A tyrosine set in a loop, close in sequence to a pair of arginines, is the most distinctive residue of this site on the RQC P-site tRNA stabilizing factor. The site also takes in a basic loop near the N terminus and a strand that mixes hydrophobic and acidic side chains. The binder was a nanobody, and each chain is numbered sequentially. All structures and binding outcomes described here were computed, and none was measured in an experiment.

Target sequence: MRLDKFMKVARLSKRRTVAKEALEAGRVLRAGHTLKPGYQVKSGDELEIHYARRIVTVRVLAVPERPGVRTDPATLYEVIAERAEDDLPPL

Starting nanobody: QVQLQESGGGLVQPGGSLRLSCAASGSTSGIRNYGWYRQAPGKQREQVATIFSSGRTEYADSVKGRFTISRDNAKNTVYLQMNSLKPEDTAVYYCNALIIGGDLDVSHSWGQGTQVTVSS

Modelled complex:
């Protein structure tokens, strides 16, 4: 599944277009590298997401195989860390 | 908005047990993690236990084997079972919820705290 779609399905962003904009702005990283909207998400991925005031690290628990299947967003990832955005270098 | 209400604190003898409850109300669908924190007089607030949306749990080393965090999602309630209590466990205990909003936003809600006193 594309990362921009995963972020929408998991309710990490409101809309897929918001997810694409965040990814293109370099607000989502894996192992210190920015990810593109087309990144193929895998279970076990640890994604660093730069929200407005906070940086949140999530571990991907499951990636839905079928578009349109109703999935509880709480089952798709867990939040494993957070910190203040002000402590990060510019993206 | 999410509101948290703790209950179950009190005075207990060393070796005793207490069960804390925290009821969440309001817009609870965005809650991902619940946590229990505590603050003793003159000390910094410390993490005691966390329960993740997956059901996985983490504990401070000082409480492992004695405390158990659990959640009842149907009731929007988190619990802390505290066994083998020690005087060092005396603190105000706070419930916390981590909320993920749909707008690339993360927030916390905190309860008012409940006093736990372990004394002879």
């Amino acid at each position: 599944m594309r990362l921009d779609k995963f972020m929408k399905v998991a309710r990490l962003s409101k809309r897929r277009t918001v997810a694409k904009e965040a990814l293109e702005a370099g607000r989502v990283l894996r192992a210190g590298h920015t990810l593109k909207p087309g990144y193929q998400v895998k279970s076990g991925d640890e994604l660093e997401i730069h929200y407005a005031r906070r940086i949140v690290t999530v571990r991907v628990l499951a990636v839905p195989e079928r578009p349109g299947v109703r999935t509880d967003p709480a089952t798709l990832y867990e939040v494993i860390a957070e910190r203040a955005e002000d402590d990060l270098p510019p993206l | 908005q999410v509101q948290l209400q703790e209950s179950g604190g009190g005075l207990v003898q060393p070796g005793g047990s207490l069960r804390l409850s925290c009821a969440a109300s309001g817009s609870t669908s965005g809650i991902r993690n619940y946590g229990w924190y505590r603050q003793a007089p003159g000390k910094q607030r410390e993490q005691v236990a966390t329960i993740f949306s997956s059901g996985r749990t983490e504990y401070a080393d000082s409480v492992k084997g004695r405390f158990t965090i659990s959640r009842d999602n149907a009731k929007n309630t988190v619990y802390l079972q505290m066994n083998s209590l020690k005087p060092e466990d005396t603190a105000v205990y706070y419930c916390n919820a981590l909320i993920i909003g749909g707008d690339l936003d993360v927030s916390h809600s905190w309860g008012q705290g409940t006093q736990v006193t372990v004394s002879s």

In the starting model, CDR1 and CDR2 lay against the target strand running from Y77 to E82, while CDR3 reached across to target L12, K14 and Y51. Each mutant was built on the current lead, initially this design, and compared with it. Residues belong to the nanobody unless identified as the target's.

The first mutant, L104D, replaced a CDR3 leucine that rested against target S13, V18 and Y51. The modelled interaction got stronger, and the mutant became the current lead. The aspartate found no stable partner, although D105 now leaned on target Y51 and G102 lost its backbone hydrogen bond to target K14. These contacts do not explain the gain, but negative charge may suit this basic region.

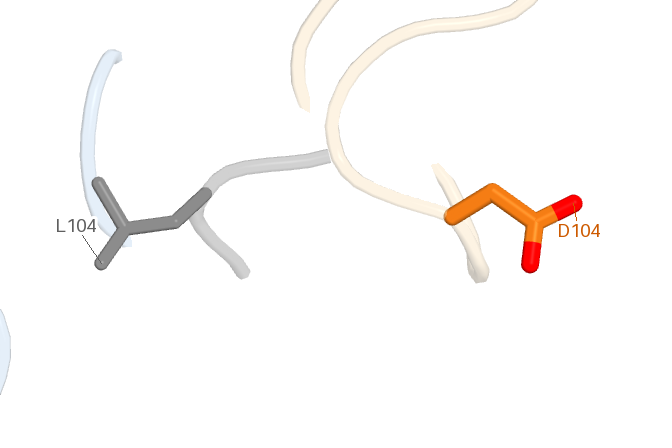
L104D is shown with the old binder laid onto the new pose, the old side chain gray and the new one orange; target residues, blue in close-ups, are too distant to appear here. Dashes in these pictures mark polar contacts in a single prediction; only those that persist from model to model count as bonds in the text.

V106F enlarged a CDR3 valine that sat among target Y51, R54 and V56. The predicted loss was large. The mutant could not be placed reliably on the target, so its contacts are unknown; possibly the space that held a valine could not admit a ring.

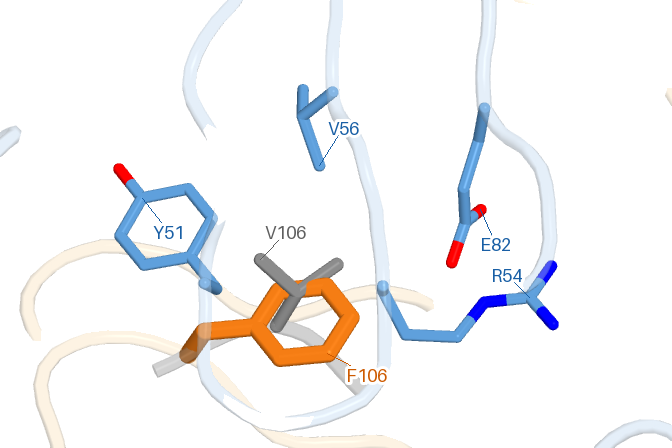
V106F is shown with target Y51, R54, V56 and E82.

In CDR1, N33F removed an asparagine that hydrogen-bonded to the backbone of target V79. This was a far poorer predicted binder. The phenylalanine lay against target E82, and I100 parted from target V79. A bulky ring with no polar group was probably ill suited to a place between exposed backbone and a carboxylate.

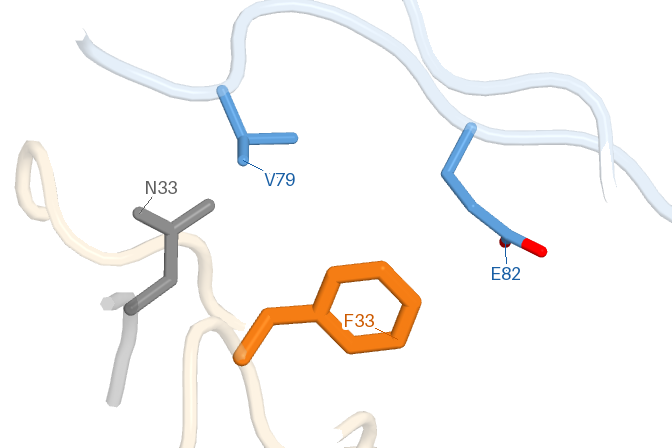
N33F is shown beside target V79 and E82.

S54K put lysine in place of a CDR2 serine hydrogen-bonded to target E78. The modelled interaction got weaker. The lysine touched that glutamate without forming a salt bridge, and the pose shifted, costing N33 and S53 their bonds to the backbone of target V79 and Y77. The longer side chain may have disturbed the close approach of CDR2.

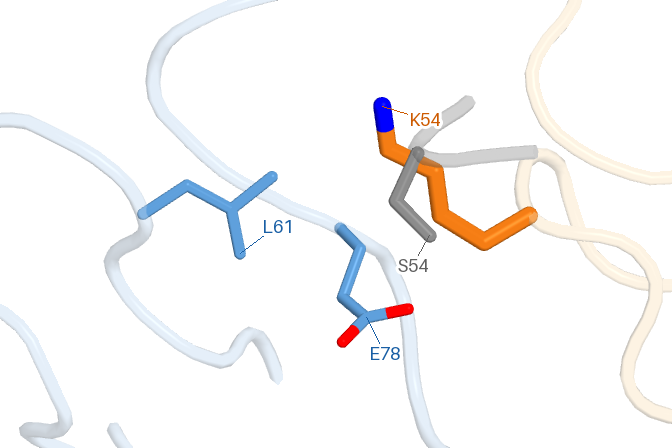
S54K is shown with target L61 and E78.

R32Q altered a CDR1 arginine that lay across target A74, Y77 and V79 and hydrogen-bonded to the tyrosine. A predicted loss followed. Glutamine kept all these contacts, so they do not account for the result, though the charge or reach of arginine may have mattered.

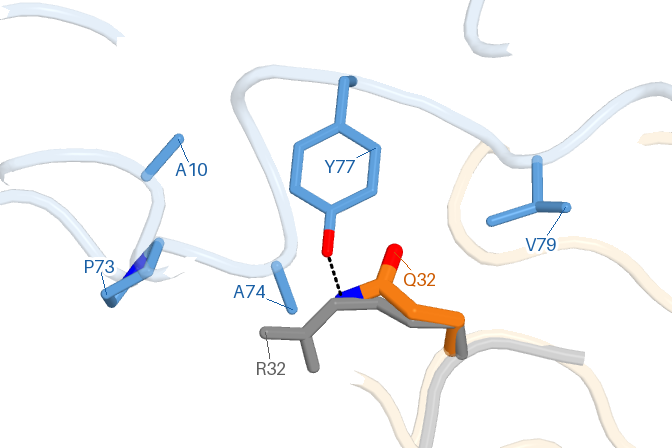
R32Q is shown among target A10, P73, A74, Y77 and V79.

At the base of CDR3, L98I exchanged a leucine touching target V79 for its isomer. The mutant was a poorer predicted binder. Isoleucine only grazed target E82, while I100 lost contact with target V79 and D105 with target Y51. Branching next to the backbone may have changed how the rest of the loop lay.

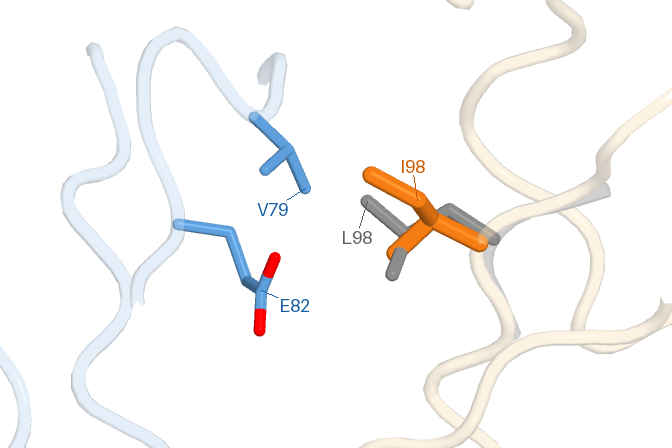
L98I is shown beside target V79 and E82.

G101D and D103E were introduced together in CDR3, where the old residues only brushed target R11 and K14, respectively. The modelled interaction got stronger, and both were carried forward in the current lead. E103 formed a salt bridge with target K14, and the D101 backbone bonded to target R11. Main-chain hydrogen bonds also joined G102 to target R11 and K14, and D104 to target A52. An acidic loop plausibly complemented this basic surface, although neither substitution can be credited alone.

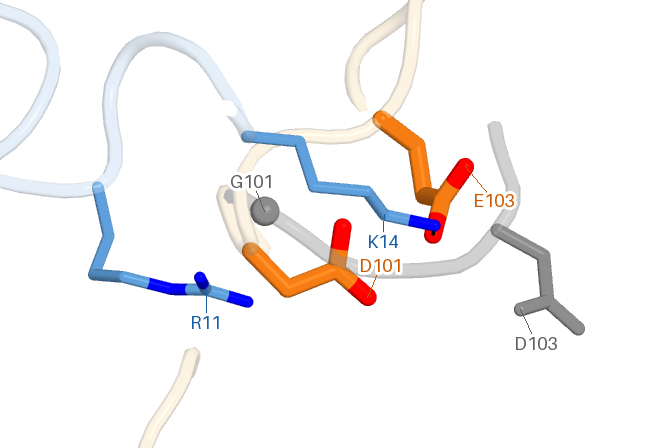
G101D and D103E are shown with target R11 and K14, the old binder laid onto the new pose.

L98M placed an unbranched side chain where leucine met target V79. Predicted binding was essentially unchanged, and the current lead kept its leucine. Methionine reached both target V79 and E82, while R32 drew away from target V79 and V106 from target V56. The contacts made and broken may have roughly cancelled.

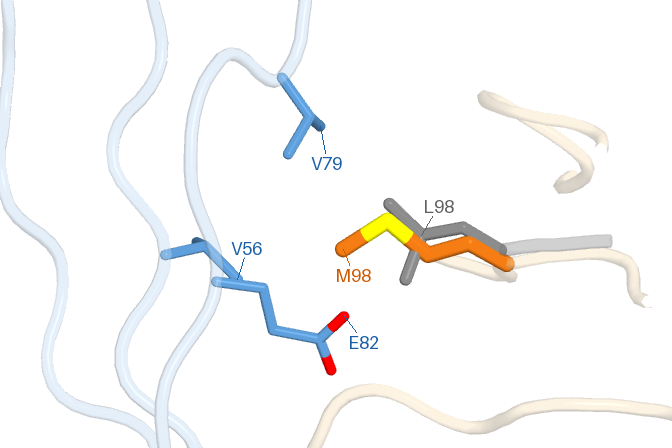
L98M is shown with target V56, V79 and E82.

D105W replaced a CDR3 aspartate that now rested on target A52 and R53 and hydrogen-bonded to the backbone of target R53 and R54. The result was a large predicted loss. Tryptophan made only glancing contact with target Y51, and D104 lost its bond to target A52. A small carboxylate can accept hydrogen bonds from backbone amides, an anchoring role that the indole presumably could not fill.

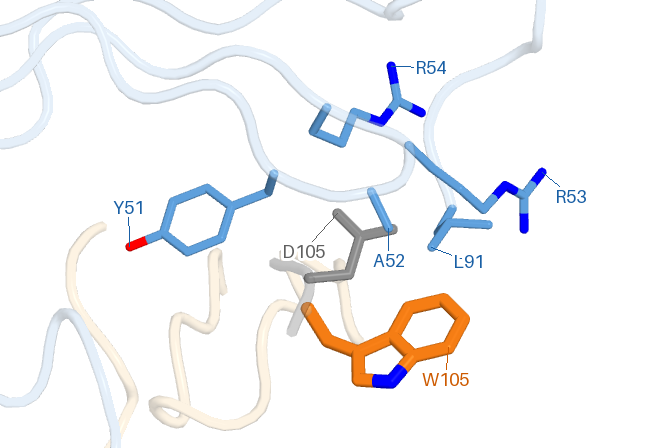
D105W is shown with target Y51, A52, R53, R54 and L91.

R32A shortened the arginine that covered target P73, A74, Y77 and V79 and bonded to the tyrosine. The modelled interaction got weaker. Alanine scarcely reached the last three of these residues, and N33 lost its bond to the backbone of target V79. Taken with the glutamine mutant, this suggested that the position benefited from a long, positively charged side chain.

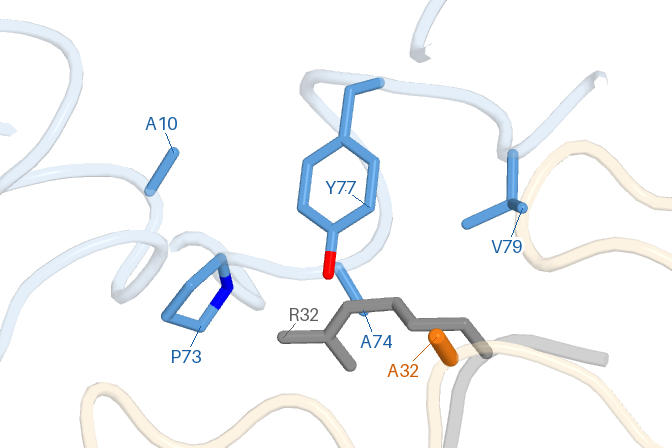
R32A is shown among target A10, P73, A74, Y77 and V79.

I100W introduced tryptophan where a CDR3 isoleucine touched target L12. It gave a much poorer predicted binder. The indole contacted a broad hydrophobic patch of target L12, Y51, V56, V58, Y77 and V79, but R32 lost its hold on target A74 and Y77, including the hydrogen bond. The ring may have won its many contacts by crowding out those of CDR1.

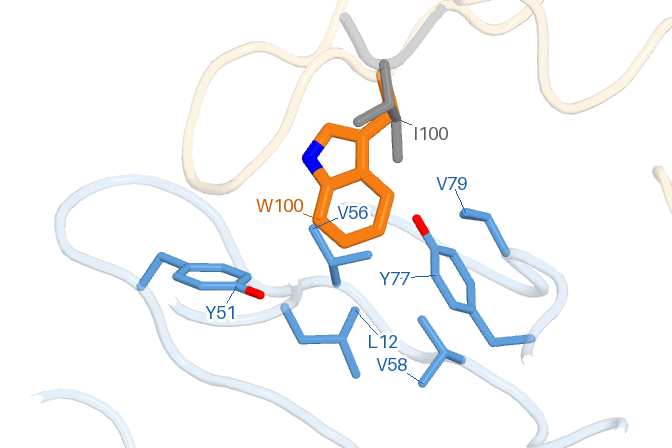
I100W is shown among target L12, Y51, V56, V58, Y77 and V79.

The next mutant combined S54Y and E103M, changing the serine bonded to target E78 and the glutamate paired with target K14. The modelled interaction got much weaker. Tyrosine reached target L61 and bonded to the backbone of target A74 and T75, whereas methionine merely skimmed target Y51. Both original polar contacts disappeared, as did bonds from N33, S53 and D104 to the target backbone. Bulk in CDR2, the missing charge in CDR3, or both could have been responsible.

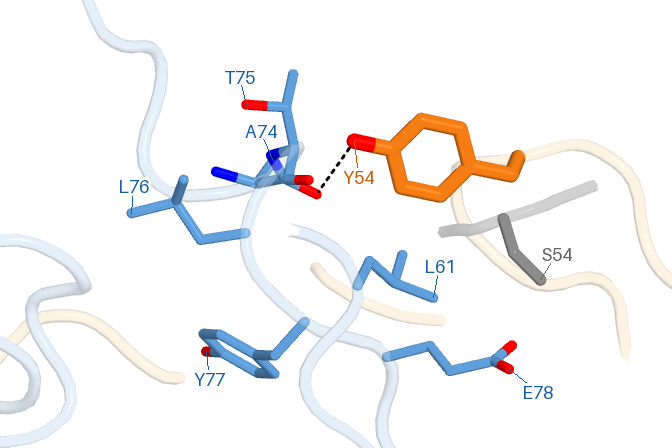
S54Y is shown with target L61, A74, T75, L76, Y77 and E78.

S53L exchanged a CDR2 serine, hydrogen-bonded to the backbone of target Y77, for leucine. Predicted binding stayed about level, and the substitution was not retained. Leucine settled against target A74, while N33 lost its bond to target V79. The new nonpolar contact may have made up for the missing hydrogen bonds.

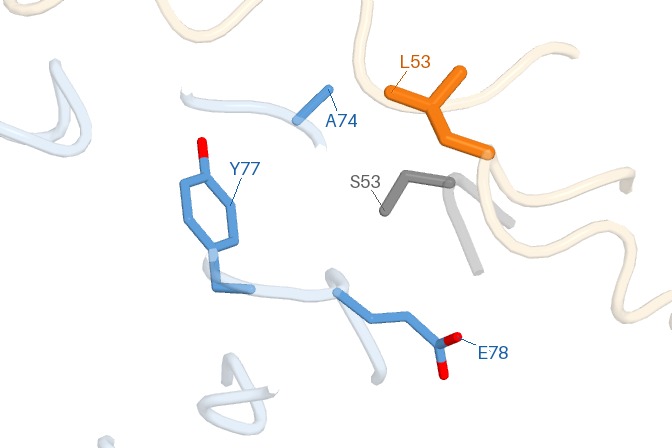
S53L is shown with target A74, Y77 and E78.

E103D and H108N together shortened the glutamate bridging to target K14 and replaced a CDR3 histidine that lay against target E82 and bonded to it. The pair produced a predicted loss. Asparagine preserved the hydrogen bond but not the packing, and aspartate had no lasting partner, although D101 gained a salt bridge with target R11. The shorter acid perhaps fell short of the lysine, but its effect cannot be separated from that of removing the histidine.

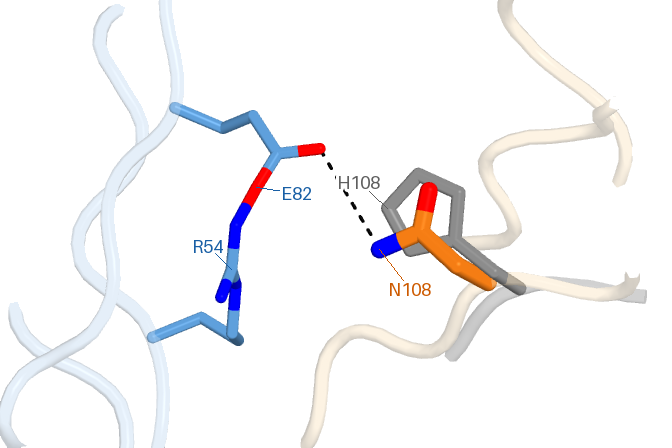
H108N is shown beside target R54 and E82.

D101E and D105I changed two CDR3 aspartates, the first bonded through its backbone to target R11 and the second to the backbone of target R53 and R54. This mutant was a far poorer predicted binder. Glutamate hardly met target R11, isoleucine made no consistent contact, and the bond from D104 to target A52 was gone. The resemblance to D105W pointed to removal of D105 as a likely cause, though D101E may have contributed.

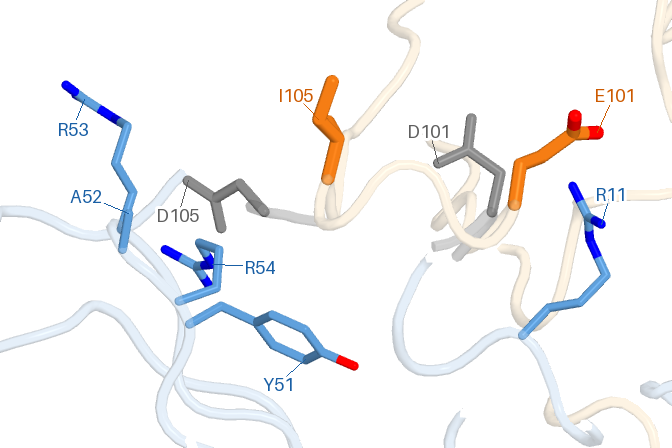
D101E and D105I are shown with target R11, Y51, A52, R53 and R54.

G102E added a side chain to the CDR3 glycine whose main chain bonded to those of target R11 and K14. A large predicted loss ensued. The glutamate kept neither bond and only brushed target K14, while I100 left target L12 and D104 lost its bond to target A52. Even beside basic residues, the compactness or backbone freedom of glycine apparently mattered more than another negative charge.

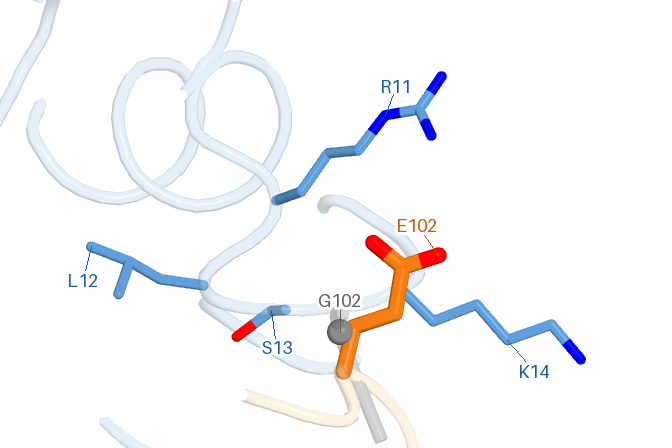
G102E is shown with target R11, L12, S13 and K14.

F52R was paired with I100W, replacing the CDR2 phenylalanine on target V79 and the isoleucine on target L12. The modelled interaction got far weaker. Arginine touched target I80 but lay near the like charge of target R59. Tryptophan occupied the same patch as before, and R32 again ceased to rest on target Y77. Charge repulsion may have added to the damage, but I100W had already caused a large predicted loss alone.

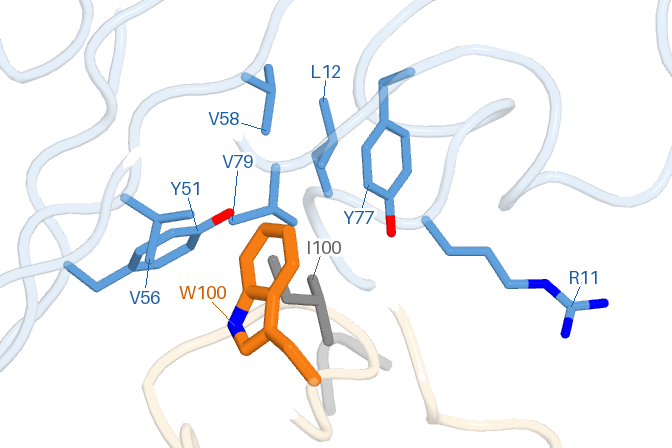
I100W is shown among target R11, L12, Y51, V56, V58, Y77 and V79.

L98G removed the side chain that touched target V79 from the base of CDR3. The mutant was a better predicted binder and became the current lead. Glycine had no persistent contact of its own, but N33 switched its hydrogen bond from target V79 to target E82, F52 reached target I80, and framework Y37 met target L91. S53 and S54 gave up their bonds to target Y77 and E78. Extra room or flexibility may have let the interface resettle in a way that leucine, isoleucine and methionine did not allow.

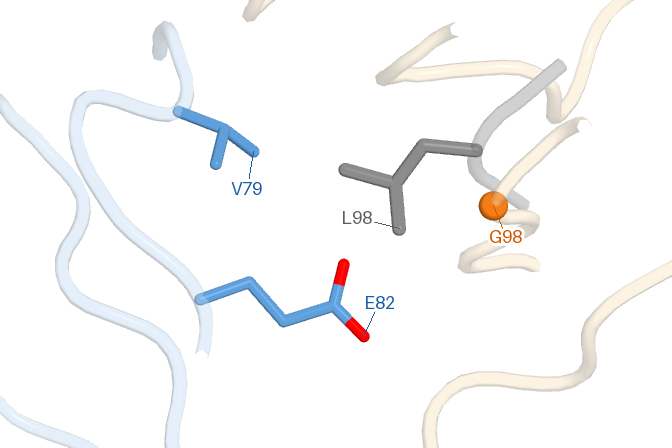
L98G is shown beside target V79 and E82.

D101Y and D105L replaced one aspartate that now formed a salt bridge with target R11 and another that touched target Y51 and R53 and bonded to the backbone of target R53 and R54. The predicted loss was severe. No dependable arrangement of the complex emerged, so new contacts could not be assigned. The result was consistent with a need for these acids, without showing the share of each.

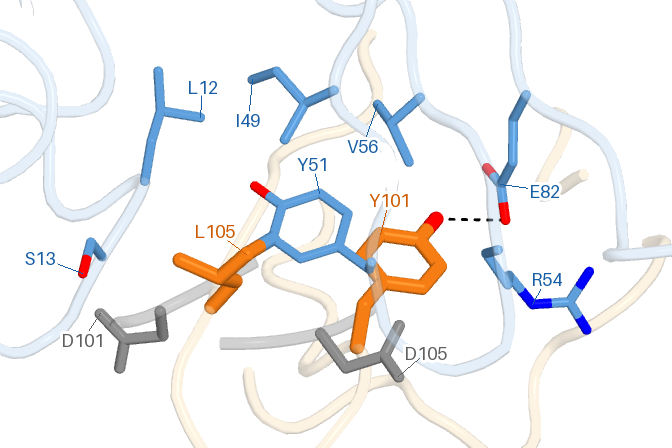
D101Y and D105L are shown with target L12, S13, I49, Y51, R54, V56 and E82.

The best design overall carried L98G, G101D, D103E and L104D. It was a far better predicted binder than the starting nanobody, and its interface was modelled with confidence.

Final nanobody: QVQLQESGGGLVQPGGSLRLSCAASGSTSGIRNYGWYRQAPGKQREQVATIFSSGRTEYADSVKGRFTISRDNAKNTVYLQMNSLKPEDTAVYYCNAGIIDGEDDVSHSWGQGTQVTVSS

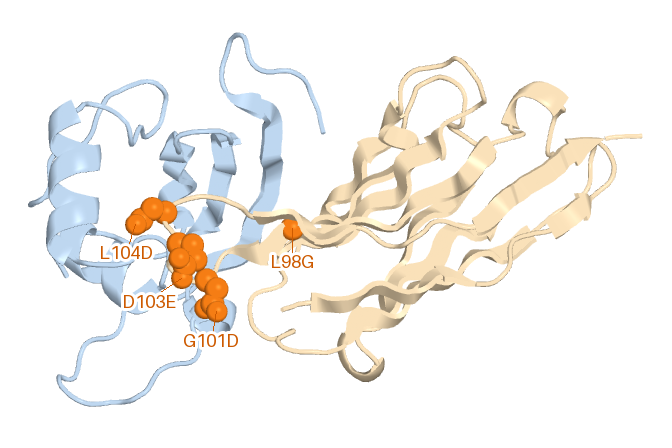
The whole final complex is shown with the target pale blue, the nanobody pale orange and the side chains that differ from the start as orange spheres.

Against this target, the predictions favored an acidic CDR3 fitted closely to the basic loops. In the final model, D101 paired with target R11, D104 bonded to the backbone of target K14, and D105 bonded to that of target R53 and R54. Every mutant lacking D105 showed a large predicted loss. Glutamate was the favored residue at 103, though it was only tested alongside other substitutions and its salt bridge was absent from the final model. Glycine was preferred at 102, where the two backbones met, and at 98, where it probably provided room or flexibility.

Along the target strand from Y77 to E82, the predictions favored a long, basic R32, a polar N33 and a small S54, with F52 lying on the strand and H108 bonding to target E82; position 53 accepted serine or leucine. The hydrophobic surface around target L12, Y51 and V56 was best served by the modest aliphatic side chains of I100 and V106. The changes to avoid were large aromatic rings at 33, 100, 105 and 106, glutamate in place of G102 and long side chains at 54, even where the larger residue touched more of the target.